Student: How does an antibody grip a site that mixes opposite charges with nonpolar patches and exposed strand backbone? Our target is a glutaredoxin from Actinomycetes.

Target: MAGEADEVRVYWRPGCPFCYALRLGLRLRRLPLPLRETNIWEDASAAGRVREITGGDETVPTVVVGSTTMVNPRPGAVVAAARSAC

Starting antibody: VH: EVQLLESGGGVVQPGGSLRLSCAASGFTFGFSEMNWVRQAPGRGLEWVSAIYGEDDSTYYADSVKGRFTISRDNSKNTLYLQMNSLRAEDTAVYYCAKEKYFKVGYIYTPRIAYWGQGTLVTVSS VL: DIVMTQSPLSLPVTPGEPASISCRSSQSVLDFFGLNFLDWYLQKPGQSPQLLIYLASNLLSGVPDRFSGSGSGTDFTLKISRVEAEDVGVYYCMQERHGILTFGQGTRLEIK

Tutor: Each surface needs its own chemical partner. All structures and binding effects here are computed, with no experimental test. Numbering is sequential along each chain; residues marked heavy or light are the antibody's, and the rest are the target's.

Initially, heavy Glu33 pairs with Arg49 and heavy Lys98 with Glu52. Heavy Tyr106 and Tyr108 hydrogen-bond backbone to backbone with Val71 and Thr69, while light Phe32 and Phe33 cover the helix around Ala80.

Student: What happens with heavy Y106R, heavy Y108F and light G99N together?

Tutor: Predicted affinity falls sharply, and no reliable pose emerges. Arginine brings charge where a CDR-H3 ring lay against Met70 and Ala77, which may be costly, but the three substitutions cannot be separated.

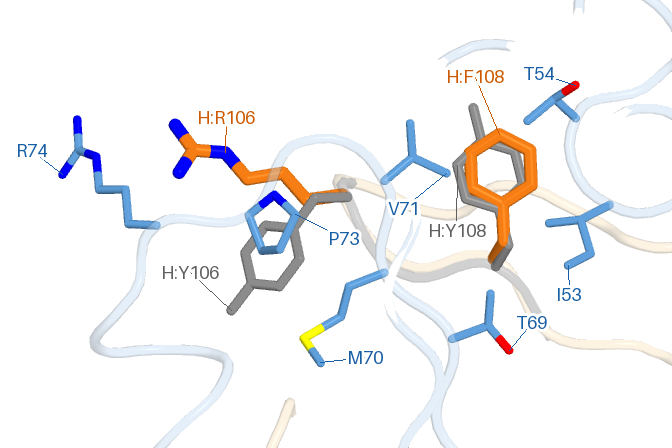
Heavy Y106R and Y108F are overlaid on the earlier pose near Thr69, Met70 and Val71, with old side chains gray, new ones orange and target residues blue. The close-ups each come from a single predicted structure, whose polar contacts are dashed; a bond that most other predictions lack is treated as absent in the text.

Student: And heavy D55N, in CDR-H2?

Tutor: It is predicted to be harmless, with no gain. Aspartate has no stable contact, and the neutral amide only grazes Glu7 and Arg9. The starting design remains the incumbent.

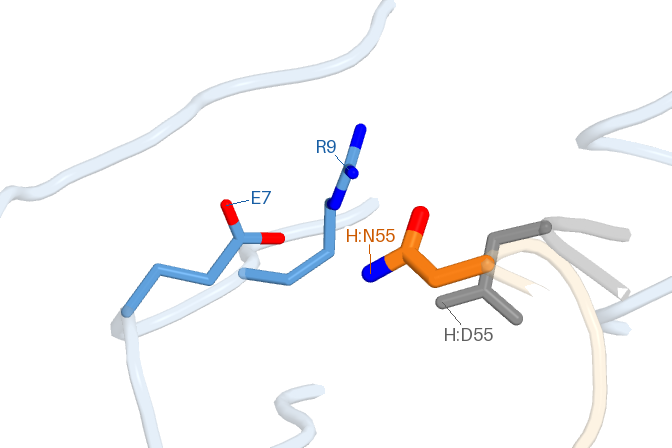
Heavy D55N is shown with Glu7 and Arg9.

Student: What about light F32V, in CDR-L1?

Tutor: Predicted affinity rises, making this the incumbent. Valine gives up the ring's contact with Ala80 but keeps Ser84. Heavy Glu54 gains a salt bridge to Arg49 and heavy Tyr101 reaches Thr69, so less bulk may let the antibody settle better.

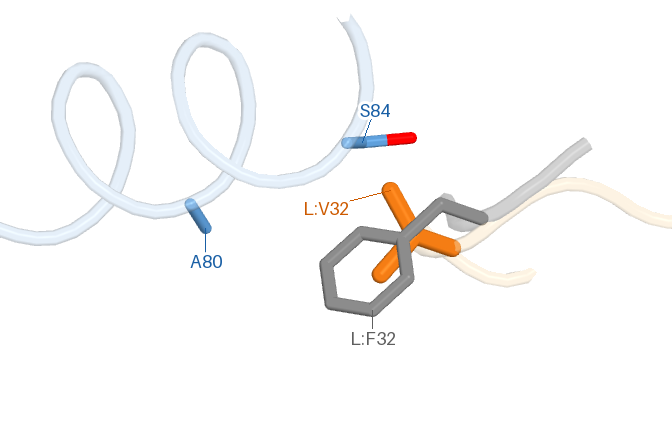
Light F32V is shown with Ala80 and Ser84.

Student: How does heavy Y52W fare?

Tutor: It is computed to be unfavorable. The larger CDR-H2 ring trades Ala2 for Ser67, and heavy Tyr101 loses Thr69, suggesting a shifted fit.

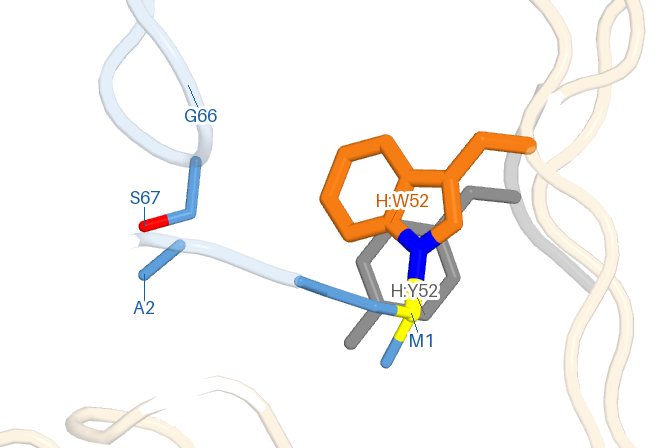
Heavy Y52W is shown with Met1, Ala2, Gly66 and Ser67.

Student: Suppose one step combines heavy S32H, heavy Y106F and light V32P.

Tutor: That is predicted to be very harmful, leaving no trustworthy pose. Heavy Ser32's hydrogen bond to Glu52 is at risk, and proline constrains the loop beside Ser84, but neither can be singled out.

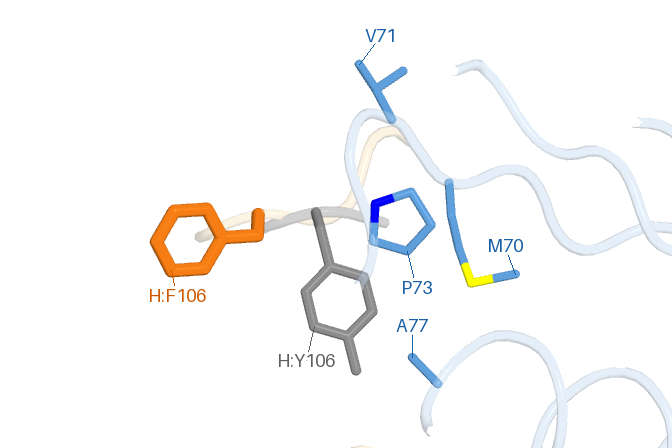
Heavy Y106F is overlaid on the earlier pose beside Met70, Val71, Pro73 and Ala77.

Student: And heavy F31T alone?

Tutor: Predicted affinity falls steeply, again without a dependable pose. This CDR-H1 ring lies across Ser45, Gly48, Arg49 and Glu52. A small, polar side chain probably covers that helix face poorly.

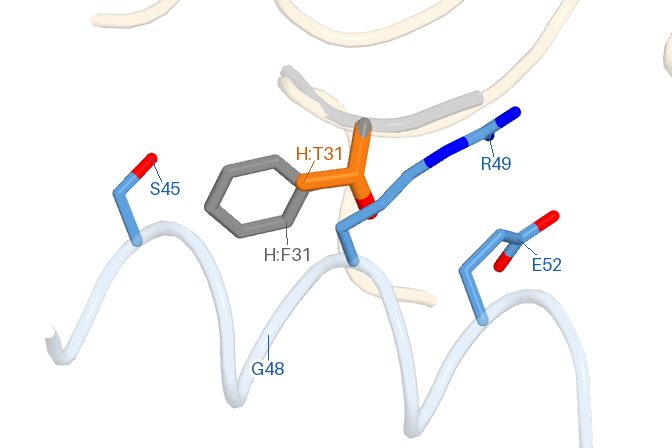
Heavy F31T is overlaid on the earlier pose beside Ser45, Gly48, Arg49 and Glu52.

Student: What does heavy E99H do in CDR-H3?

Tutor: The substitution is computed to be unfavorable. Either residue only brushes Glu52, but heavy Glu54 and Tyr101 lose their bonds to Arg49, so the effect seems indirect.

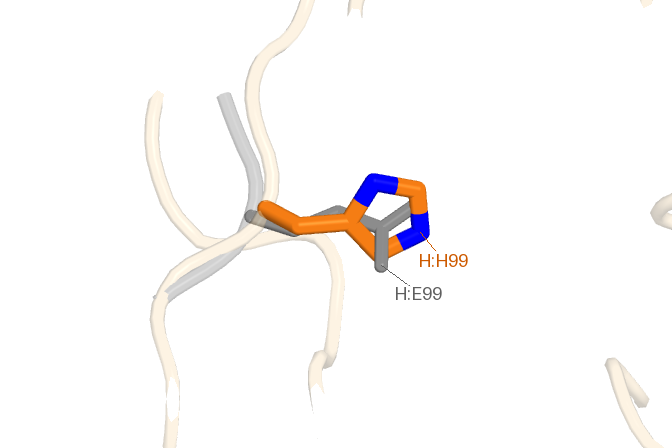
Heavy E99H is shown with no target residue close enough to draw.

Student: What about heavy Y52F?

Tutor: Predicted affinity drops a long way. Without its hydroxyl, the ring leaves Ala2 and scarcely reaches Met1. That small difference does not explain so large a loss.

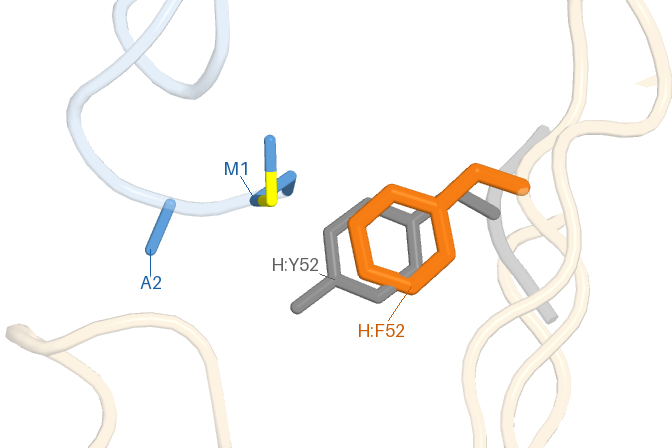
Heavy Y52F is shown with Met1 and Ala2.

Student: And heavy Y52R?

Tutor: This is predicted to be helpful and becomes the incumbent. Arginine has no persistent target contact. Heavy Glu33's close approach to the like-charged Glu52 disappears, though so does heavy Ser32's hydrogen bond. Relieved repulsion may contribute, but the contacts leave the cause uncertain.

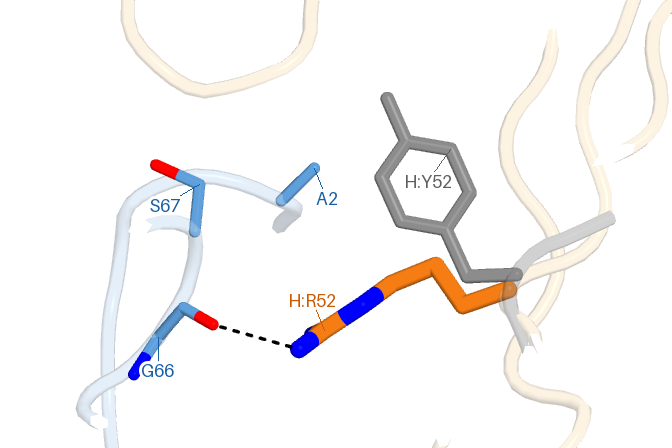
Heavy Y52R is shown with Ala2, Gly66 and Ser67.

Student: What does heavy Y106F do by itself?

Tutor: Predicted affinity rises, and we carry it forward. The ring still rests on Met70 and Ala77, and the backbone bond to Val71 survives. This nonpolar patch may prefer a ring without a hydroxyl. The earlier combination's loss therefore probably reflects its other substitutions or its different background.

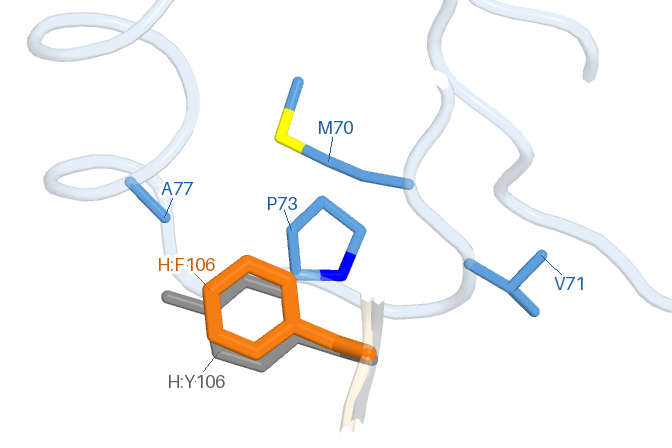
Heavy Y106F is shown with Met70, Val71, Pro73 and Ala77.

Student: How about heavy S57R, in CDR-H2?

Tutor: It is computed to be neutral, so the incumbent stands. Arginine forms a salt bridge to Asp6 where serine had no lasting contact. Such peripheral pairs may barely repay the cost of shedding water.

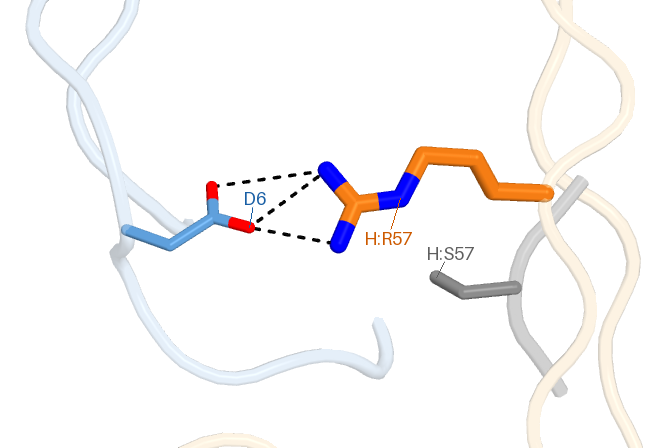
Heavy S57R is shown with Asp6.

Student: What if a step joins heavy F31V, heavy D55N and light F37H?

Tutor: The combination is computed to be favorable and becomes the incumbent. Heavy Val31 loses Ser45 but keeps Gly48, Arg49 and Glu52, including the backbone bond to Arg49. Valine resembles threonine in size, so nonpolar character may matter more than bulk, although the backgrounds differ. Heavy Asn55 skims Glu7 and Arg9, and light position 37 has no regular contact before or after. No single substitution can take the credit.

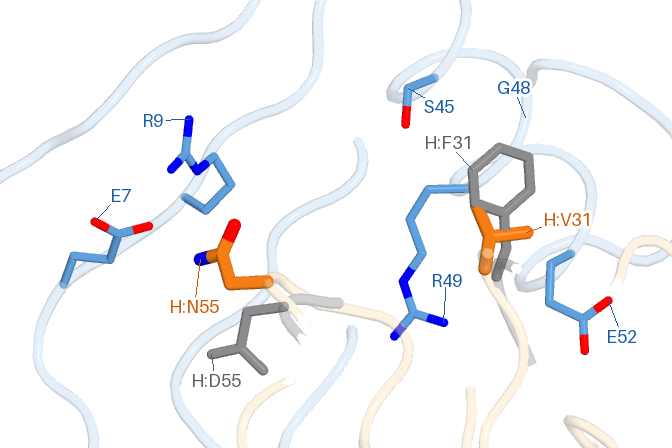
Heavy F31V and D55N are shown with Glu7, Arg9, Ser45, Gly48, Arg49 and Glu52.

Student: What comes of heavy G53L?

Tutor: Predicted affinity falls. Leucine presses against Arg49, which glycine hardly reached, but heavy Val31 loses its backbone bond there and heavy Glu54 loses Tyr11. The side chain may displace its neighbors.

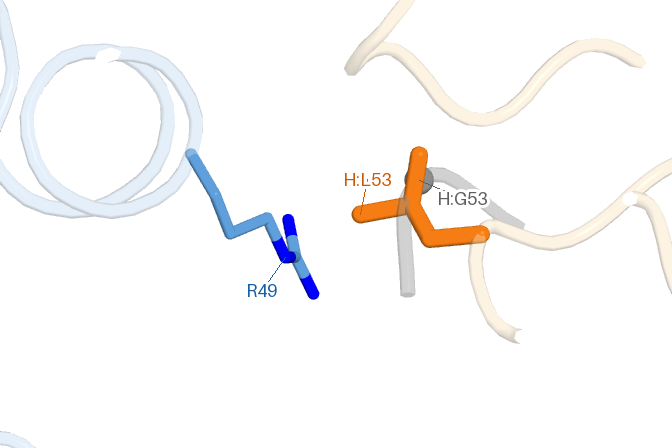
Heavy G53L is shown with Arg49.

Student: And heavy G53P?

Tutor: It is predicted to be harmless, without displacing the incumbent. Proline also meets Arg49 but spares those hydrogen bonds, perhaps because it is more compact.

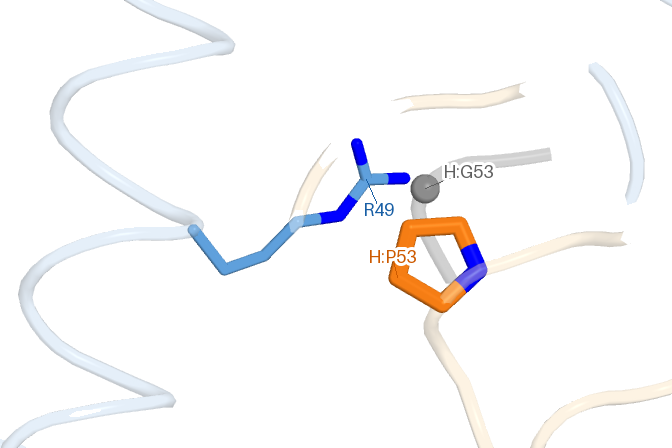
Heavy G53P is shown with Arg49.

Student: What about heavy N55G?

Tutor: That is predicted to be harmful. The faint contacts with Glu7 and Arg9 vanish, and heavy Glu54 loses Val64 and its salt bridge to Arg49. Since aspartate and asparagine fared alike earlier, glycine may simply loosen the loop.

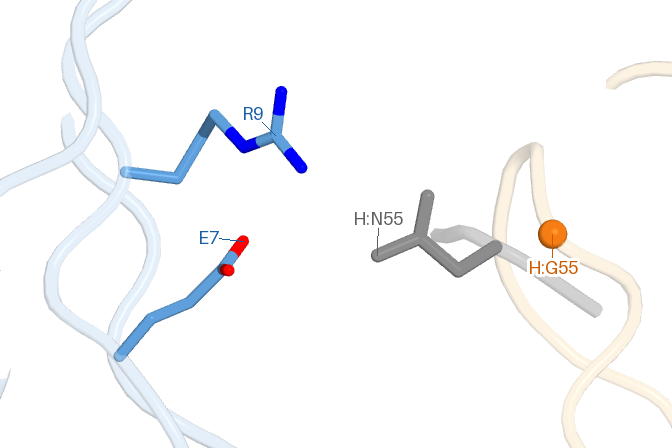
Heavy N55G is shown with Glu7 and Arg9.

Student: How does heavy E33D fare, in CDR-H1?

Tutor: Predicted affinity holds level, and the incumbent stays. The shorter acid still pairs with Arg49. Heavy Val31 and Tyr101 lose their packing on Glu52, while contacts appear at Met1 and Ala2.

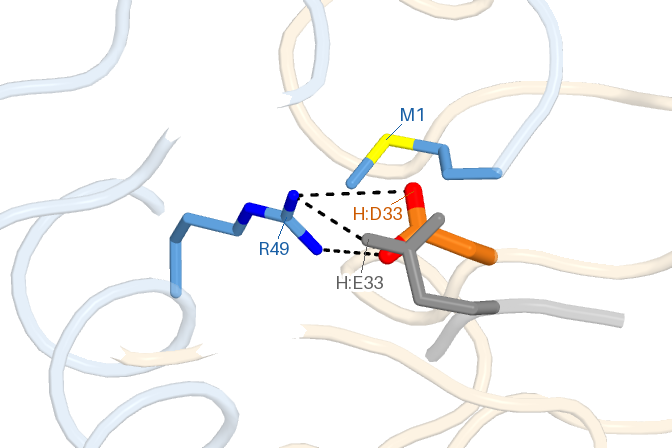
Heavy E33D is shown with Met1 and Arg49.

Student: And heavy E54Y?

Tutor: It is computed to be about neutral and is not kept. Glutamate bridges Arg9 and Arg49 and hydrogen-bonds to Tyr11. Tyrosine instead lies against both arginines, Ser45 and Ala46, and hydrogen-bonds to Asp43. The new packing may offset the lost charge pairs.

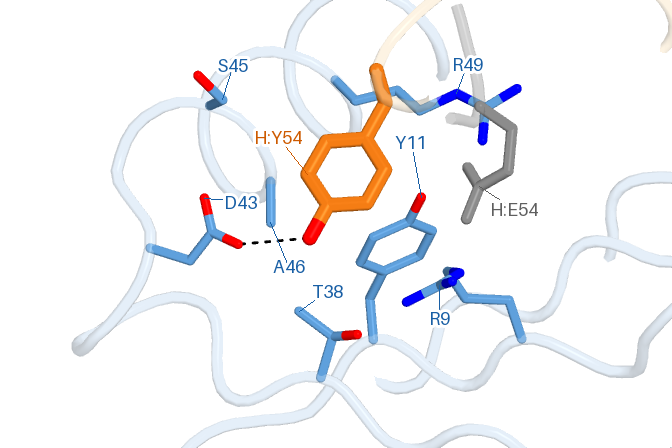
Heavy E54Y is shown near Arg9, Tyr11, Asp43 and Arg49, with the old antibody overlaid on the new pose.

Student: Which design is best overall?

Tutor: The incumbent, with heavy F31V, Y52R, D55N and Y106F plus light F32V and F37H. Its predicted affinity is far above the start's, and its modeled interface is confident.

Final antibody: VH: EVQLLESGGGVVQPGGSLRLSCAASGFTFGVSEMNWVRQAPGRGLEWVSAIRGENDSTYYADSVKGRFTISRDNSKNTLYLQMNSLRAEDTAVYYCAKEKYFKVGFIYTPRIAYWGQGTLVTVSS VL: DIVMTQSPLSLPVTPGEPASISCRSSQSVLDVFGLNHLDWYLQKPGQSPQLLIYLASNLLSGVPDRFSGSGSGTDFTLKISRVEAEDVGVYYCMQERHGILTFGQGTRLEIK

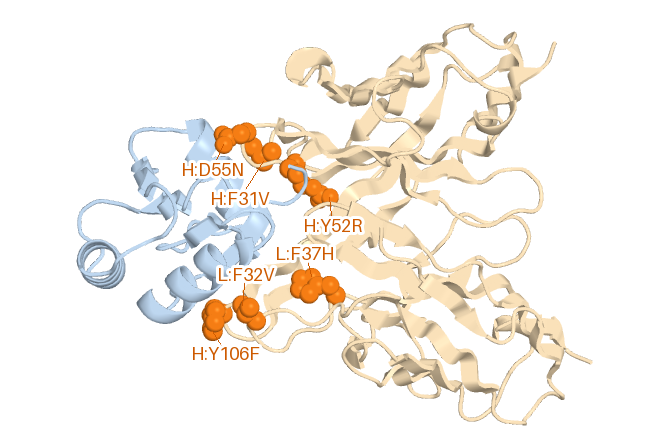
The final complex shows the target in pale blue, the antibody in pale orange and the substituted side chains as orange spheres.

Student: So what does this target want?

Tutor: The predictions favor surrounding Arg49 and Glu52 with complementary groups: either acid at heavy 33, lysine at heavy 98, tyrosine at heavy 101 and a nonpolar side chain at heavy 31. Heavy 54 can serve the arginines with glutamate or tyrosine.

Along the strand, they favor phenylalanine at heavy 106 over Met70 and Ala77, with heavy Tyr108 alongside and the backbone bonds to Val71 and Thr69 intact. Light Phe33 covers Ala77 and Ala81, while valine beats phenylalanine at light 32. Arginine is the best residue tried at heavy 52, for unclear reasons.

Among heavy-chain substitutions, they argue against threonine at 31, phenylalanine or tryptophan at 52, leucine at 53, glycine at 55 and histidine at 99. Preserving the bonds around Arg49 generally looks more useful than adding contacts at the rim.